Researcher: The target is the 2'-5' RNA ligase from Aureimonas, possibly just one domain of it: MPHRSHLPIAVVYSDEAALSALTFERLTEMLRECDRWFENIETFREAIETPAGRTEFNVLTRHDIATATDARSRLRRALDRQQDELRRELRPWGPAEG

The starting minibinder is: MSKREEIEKIAREFAKESGIKNPESYARKVLRFLEFYKKYNISKSFSVNMLYVLFGPDDDDLYEKLVKLFKEL

Modelled complex:
Amino acid sequence: MPHRSHLPIAVVYSDEAALSALTFERLTEMLRECDRWFENIETFREAIETPAGRTEFNVLTRHDIATATDARSRLRRALDRQQDELRRELRPWGPAEG
Amino acid sequence: MSKREEIEKIAREFAKESGIKNPESYARKVLRFLEFYKKYNISKSFSVNMLYVLFGPDDDDLYEKLVKLFKEL
Repeated sequence: MPHRSHLPIAVVYSDEAALSALTFERLTEMLRECDRWFENIETFREAIETPAGRTEFNVLTRHDIATATDARSRLRRALDRQQDELRRELRPWGPAEG
Repeated sequence: MSKREEIEKIAREFAKESGIKNPESYARKVLRFLEFYKKYNISKSFSVNMLYVLFGPDDDDLYEKLVKLFKEL
């Protein structure tokens, strides 16, 4: 079955502080929804048979793509922050002090 | 009222009800998308999917109205 694939409002409008409060599982799910949205955009672009049509499609979607790209960056930074916190907790246990 | 004008009005009203800050800009974007599908001879069913992905309102009523108007174009 084809899936509905619009970008959720929660992904588009959450600031980084709100994203940092979410679980790793929730952030991963939201990132997958962003990836699916980008896949659909590329599928639409590929369906356009002329370079002129593809160029106009890019113009029509540029702000949507910029918004989704920014949301993905915020999601990725929130995930990276959780990984950095784990690494920081493990760092004192890494190298042996002589 | 032309079909173009009806689509613009519906999109503008939706944007106002949804709190979108520039309802006229939103409505013009919807109209440019509809003109795009005609200009490049994209199928109506594919254009409905593109509309949903690009403008996917949380309001199914807007989606159904736009699909109905698409079928009349």

Modeller: The structures and outcomes we discuss all come from a prediction model, and real binding may differ.

Researcher: What does Phe36Glu do to the binder's second helix?

Modeller: Phe36 lies against the target's Ile48, Gly53, Glu56, Phe57 and Leu60. Predicted affinity falls with the edit, and the binder has no reliable placement. A carboxylate probably suits neither this greasy patch nor the like charge of Glu56.

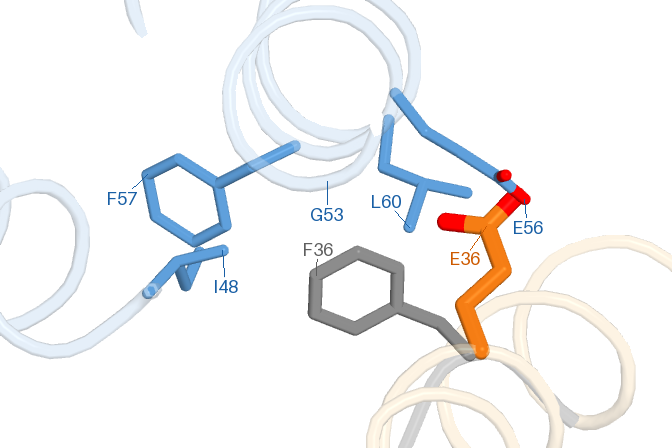
Phe36Glu laid onto the earlier pose near Ile48, Glu56, Phe57 and Leu60, with the old side chain gray, the new one orange and target residues blue. In every panel, a dashed line is a polar contact in that particular model; a bond that most other predictions lack is treated as absent in the text.

Researcher: And Lys29Ser + Val53Tyr?

Modeller: Lys29, in helix 2, forms a salt bridge with the target's Asp64. Val53, in helix 3, nestles against the target's Trp37, Asn40 and Phe44, with a backbone hydrogen bond to Trp37. This variant is inferior by the score, and its pose is uncertain. Tyrosine may be too bulky there, though either edit could be responsible.

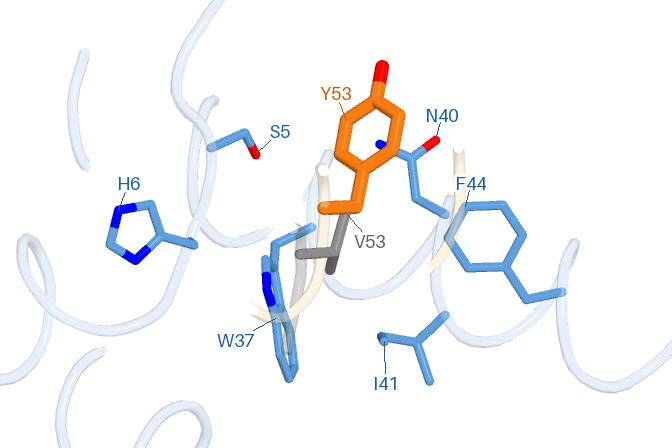
Val53Tyr beside the target's Trp37, Asn40 and Phe44.

Researcher: How about Phe36Val + Met50Trp?

Modeller: Phe36 covers the patch around the target's Phe57, while Met50, in helix 3, touches that ring and the target's Phe44. Predicted affinity falls, with no dependable pose. Valine may cover too little, or tryptophan may crowd the rings.

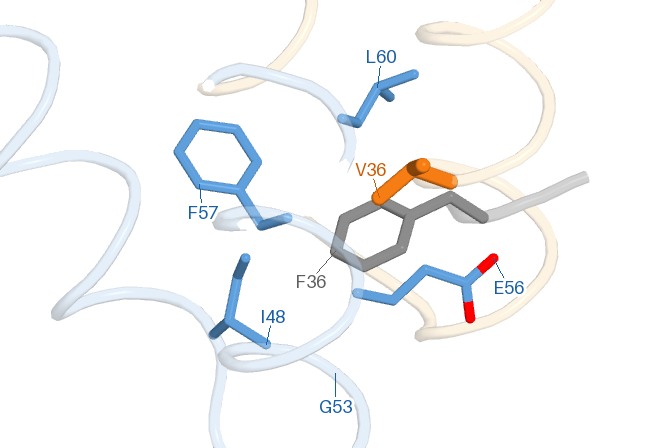
Phe36Val with the target's Ile48, Phe57 and Leu60.

Researcher: What happens with Tyr40Lys?

Modeller: Tyr40, in helix 2, rests on the target's Ala52, Gly53 and Glu56 and hydrogen-bonds to Glu56. By the score, lysine is inferior, and the docking becomes doubtful. It could pair with the glutamate, but presumably cannot replace a flat ring lying over small residues.

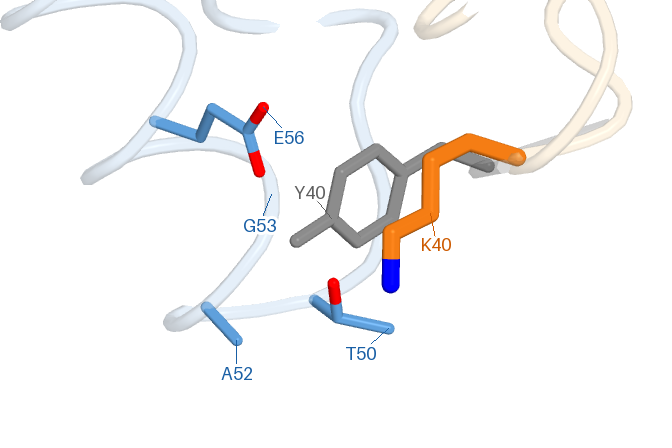
Tyr40Lys laid onto the earlier pose near the target's Ala52, Gly53 and Glu56.

Researcher: And Asn22Asp?

Modeller: Asn22 is in a binder loop with no lasting target contact. Predicted affinity is essentially unchanged. Aspartate also stays clear of the target, which likely explains why its charge matters little. The starting design remains the incumbent.

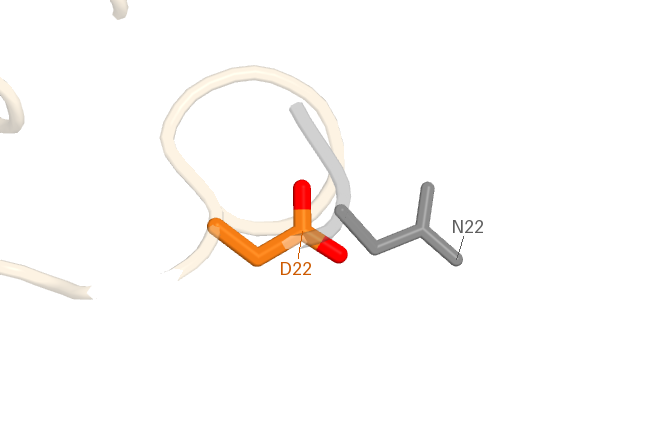
Asn22Asp, with no target residue close enough to draw.

Researcher: What about Lys39Tyr?

Modeller: Lys39, in helix 2, makes a salt bridge to the target's Glu56. The edit lowers predicted affinity and leaves the binding mode unresolved. Losing the positive partner for that glutamate is the likely cost.

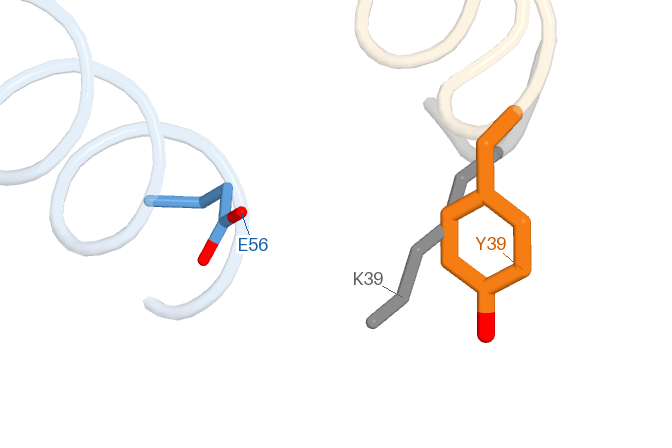
Lys39Tyr beside the target's Glu56.

Researcher: How does Lys29Ser + Phe46Leu + Asn49Lys fare?

Modeller: Lys29 pairs with the target's Asp64. In helix 3, Phe46 touches the target's Phe44 and Ala47, and Asn49 touches Phe44. The variant is superior by the score and becomes the incumbent. Ser29 has no stable contact, while Leu46 and Lys49 both meet Phe44. Their aliphatic carbons may fit that ring better, but no edit can be credited alone. The Asp64 bridge appears dispensable here.

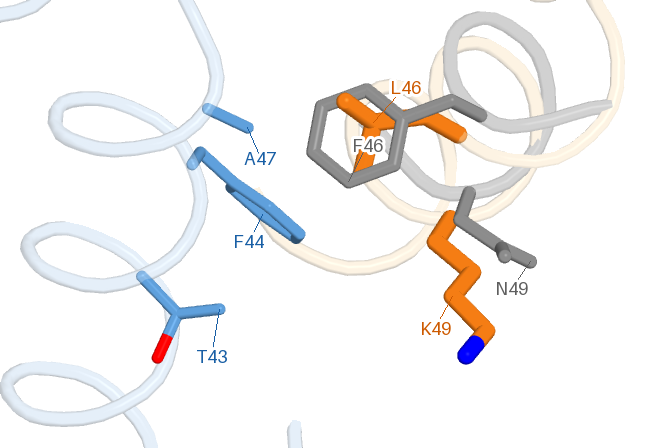
Phe46Leu + Asn49Lys near the target's Phe44 and Ala47.

Researcher: What does Ser18Asn + Val53Tyr do to that design?

Modeller: Ser18, in helix 1, only grazes the target's Ile9, and Val53 sits by the target's Trp37, Asn40 and Phe44. Predicted affinity falls, and no clear pose emerges. Tyr53 has now fared poorly with two different partners, which suggests crowding without isolating it.

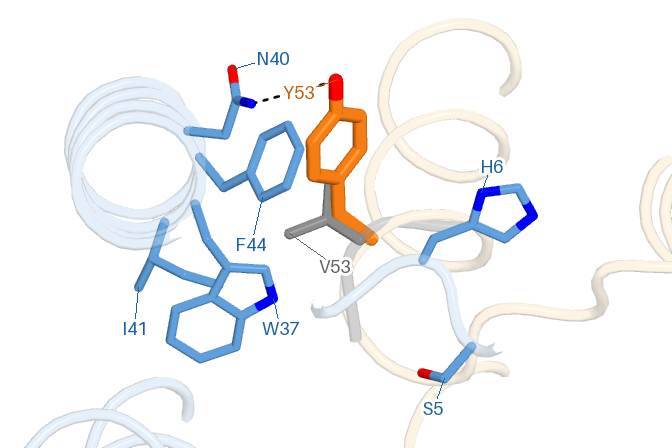
Val53Tyr among the target's Trp37, Asn40, Ile41 and Phe44.

Researcher: And Asp60Lys + Tyr63Phe, in helix 4?

Modeller: The binder's Asp60 forms a salt bridge with the target's Arg4, while Tyr63 has no regular contact. Predicted affinity rises, and both edits are carried forward. Neither new residue holds on to the target, but the binder's Met50 now reaches the target's Ile48. The benefit may be indirect, through how the binder's helices settle.

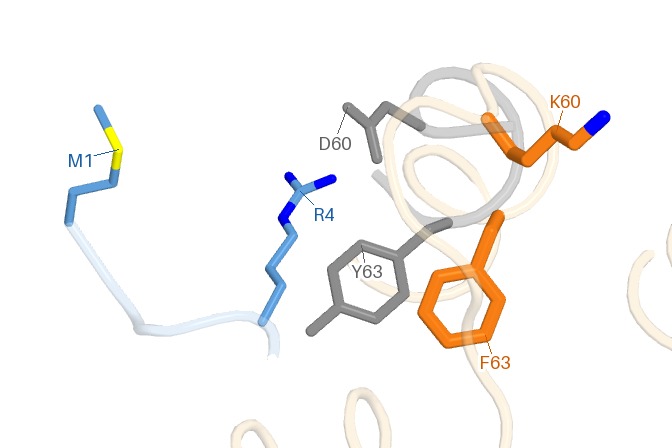
Asp60Lys + Tyr63Phe, with the target's Met1 and Arg4.

Researcher: What about Met50Ile + Tyr52Val + Leu54Val, all in helix 3?

Modeller: Met50 touches the target's Phe44, Ile48 and Phe57, Tyr52 brushes its His6, and Leu54 leans on its Thr61. This variant is far inferior by the score. Ile50 keeps the two rings but loses Ile48, Val52 makes no lasting contact, and Val54 only skims the target's Ile41 and Asp64. These beta-branched residues probably lack reach, and they also favor helices less.

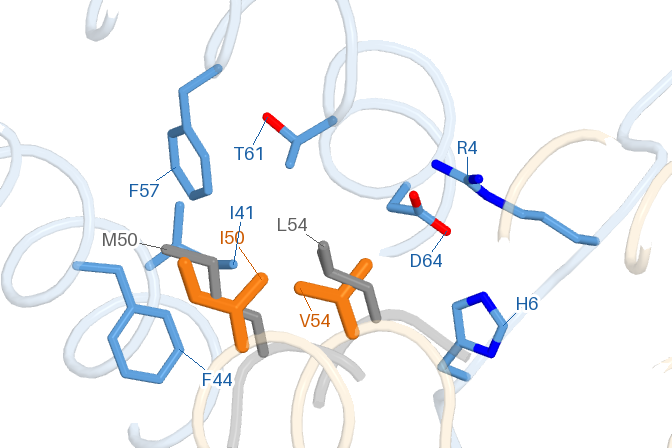
Leu54Val + Met50Ile near the target's Ile41, Phe44, Phe57 and Thr61.

Researcher: And Ile20Met + Phe36Ile + Asp58Ser?

Modeller: In the binder's loops, Ile20 touches the target's Tyr13 and Asp58 grazes its His6. Phe36 meets the target's Ile48, Glu56, Phe57 and Leu60. The score is about level, so the incumbent stays. Met20 meets the target's Arg4, Ser58 loses contact, and Ile36 keeps all but Ile48.

Elsewhere, the binder's Phe33 gains the target's Phe44 and Leu60, and Tyr40 trades the target's Ala52 for Ile48. The binder's Lys49 loses Phe44 and Met50 loses Ile48. Gains may offset losses, so position 36 need not be aromatic in this setting.

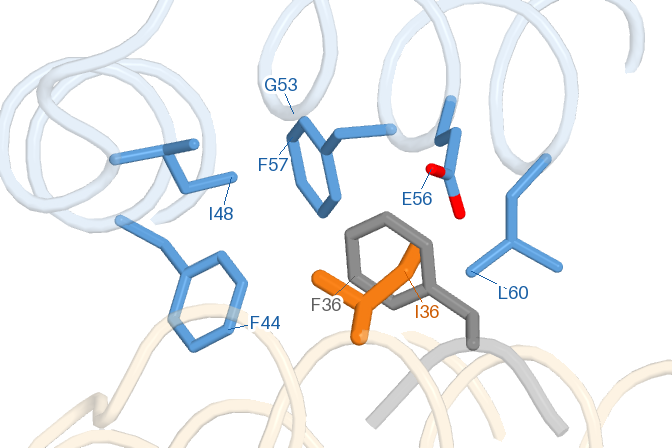
Phe36Ile with the target's Ile48, Glu56, Phe57 and Leu60.

Researcher: What does Leu54Arg do?

Modeller: Leu54 rests against the target's Thr61. With arginine, predicted affinity falls sharply. Arg54 forms a salt bridge with the target's Asp64, and the binder's Phe33 gains the target's Leu60, but the Thr61 contact goes, as does Met50's with Ile48. The ion pair apparently cannot repay putting a charge where leucine fits.

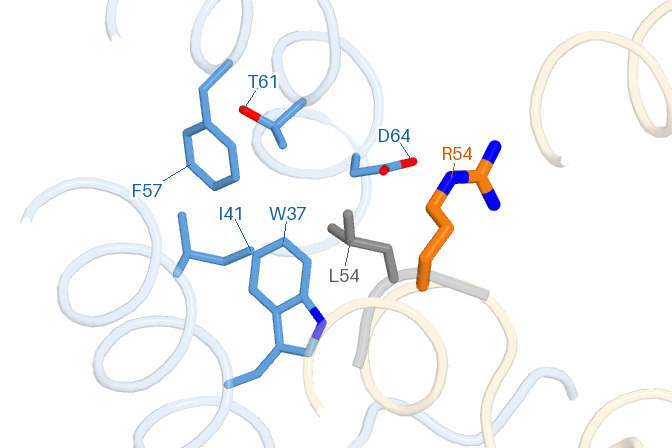
Leu54Arg near the target's Ile41, Thr61 and Asp64.

Researcher: How about Lys49Glu + Glu64Asp?

Modeller: Lys49 lies on the target's Phe44, and the binder's Glu64, in helix 4, has no persistent contact. The pair is inferior by the score. Glu49 still touches Phe44, the binder's Asp64 stays free, and Phe36 gains the target's Gly53, so contacts do not explain the result. Charge reversal or aspartate's weaker helix preference might contribute.

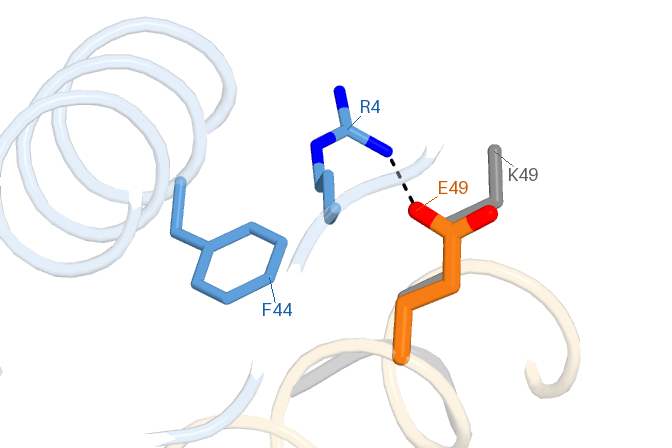
Lys49Glu with the target's Arg4 and Phe44.

Researcher: And Tyr37Phe?

Modeller: The binder's Tyr37, in helix 2, has no consistent contact with the target. Predicted affinity rises, giving a new incumbent. Phe37 also stays off the target, but Phe33 gains the target's Leu60 and Thr61, and Phe36 its Gly53. The binder's Ile42 loses the target's Ile48, and Leu54 loses Thr61. Removing the hydroxyl may let helix 2 seat better.

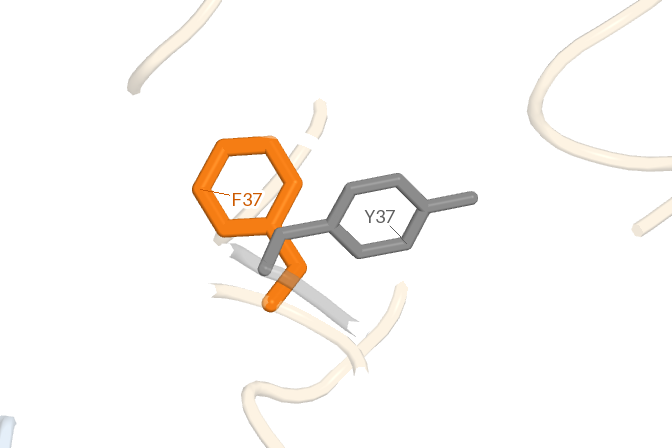
Tyr37Phe, with no target residue near enough to show.

Researcher: What about Lys44Arg?

Modeller: The binder's Lys44, in helix 3, does not steadily touch the target. Predicted affinity holds about even, and the edit is not kept. The pose shifts and Tyr52 meets the target's His3, but Arg44 stays free, probably offering much the same surface charge.

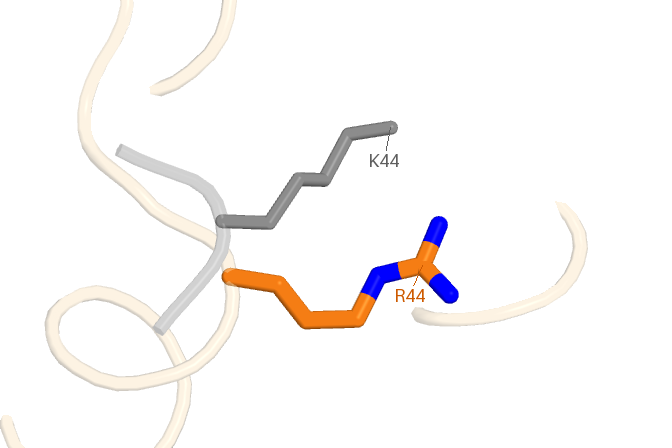
Lys44Arg, with no target residue within drawing range.

Researcher: And Ile20Val + Phe33Met?

Modeller: In the incumbent, Ile20 touches the target's His3, and Phe33, in helix 2, meets its Phe57, Leu60 and Thr61. The score hardly moves, and the incumbent stands. Val20 brushes the target's Tyr13, while Met33 keeps Phe57 and Leu60. Leu54 takes over Thr61, and Met50 loses the target's Ile48. Methionine seems an adequate nonpolar substitute.

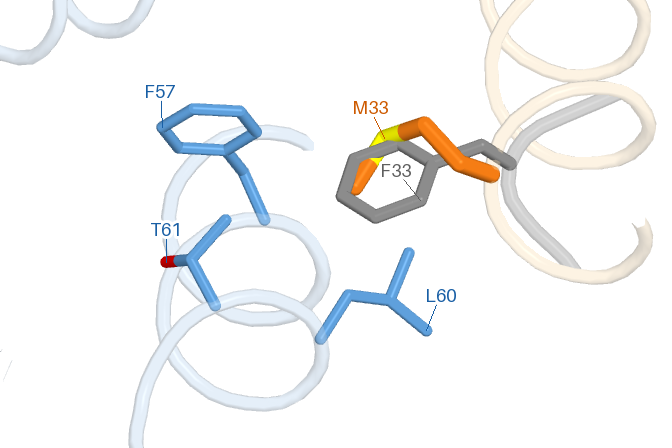
Phe33Met beside the target's Phe57, Leu60 and Thr61.

Researcher: What happens with Val53Thr?

Modeller: Val53 touches the target's Trp37, Asn40 and Phe44. Predicted affinity stays much the same, so valine remains. Thr53 keeps both rings and makes a backbone hydrogen bond to Trp37, though it loses Asn40, and Leu54 regains the target's Thr61. Threonine has nearly valine's shape, suggesting that size matters more here than being strictly nonpolar.

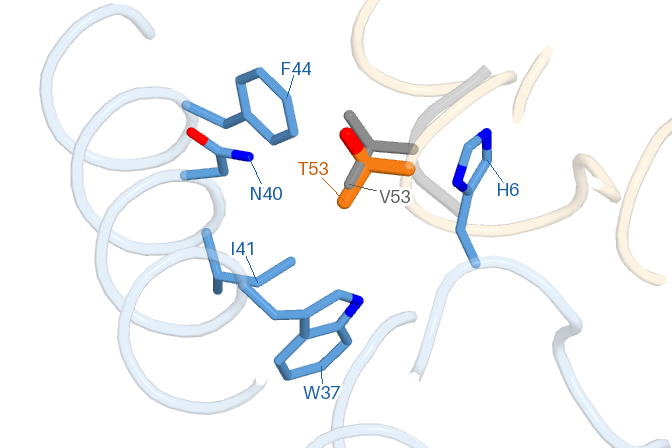
Val53Thr among the target's Trp37, Asn40 and Phe44.

Researcher: And Pro57Leu + Lys60Pro?

Modeller: The binder's Pro57, in the loop before helix 4, grazes the target's His6, and Lys60 has no stable contact. This variant is superior by the score and becomes the incumbent. Neither new residue engages the target steadily, but the pose shifts, with the target's Thr61 passing from Phe33 to Leu54. Relocating the proline may reshape the turn into helix 4, though the contacts leave the cause open.

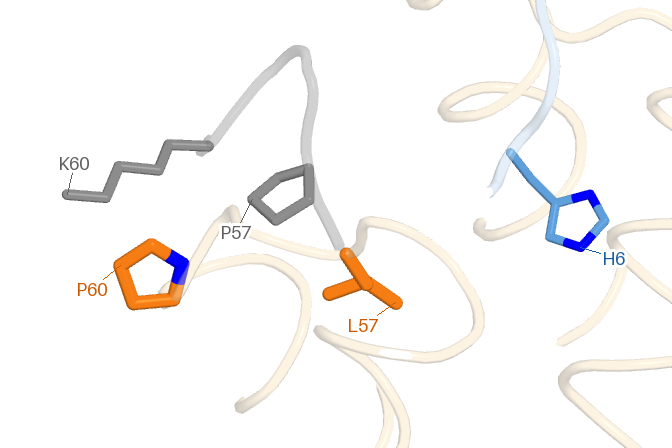
Pro57Leu + Lys60Pro, with the target's His6.

Researcher: Which design is best overall?

Modeller: That one, far superior to the start by the score and with a confidently predicted interface. It carries Lys29Ser + Tyr37Phe + Phe46Leu + Asn49Lys + Pro57Leu + Asp60Pro + Tyr63Phe.

Its sequence is: MSKREEIEKIAREFAKESGIKNPESYARSVLRFLEFFKKYNISKSLSVKMLYVLFGLDDPDLFEKLVKLFKEL

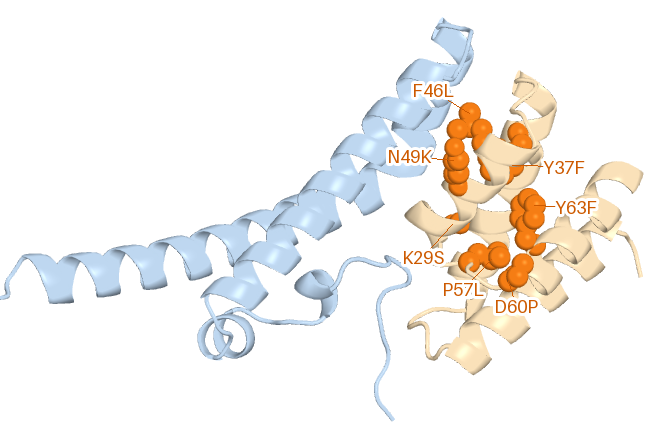
The final complex, with the target pale blue, the binder pale orange and side chains that differ from the start as orange spheres.

Researcher: So what does this target want from a binder?

Modeller: The predictions favor nonpolar cover from helices 2 and 3 over the target's Phe44, Ile48, Phe57 and Leu60. Binder positions 33 and 36 suit sizeable hydrophobic residues, with methionine and isoleucine respectively tolerated alongside other edits. Met50 spans the target's two phenylalanines, while Leu46 and Lys49 flank Phe44. Position 53 favors compact valine or threonine beside the target's Trp37, and 54 favors leucine against its Ile41 and Thr61.

The target's Glu56 is best served by the binder's Lys39 and Tyr40. The binder's loop at 19 to 21 also meets the target's N-terminal stretch, with backbone hydrogen bonds to Arg4. Positions off the interface matter too, as Phe37 shows.

The predictions argue against glutamate at 36, arginine at 54, tyrosine at 39, lysine at 40 and probably bulk at 53 or several beta-branched substitutions in helix 3. They give no reason to chase salt bridges with the target's Asp64 or Arg4 at the expense of a close nonpolar fit.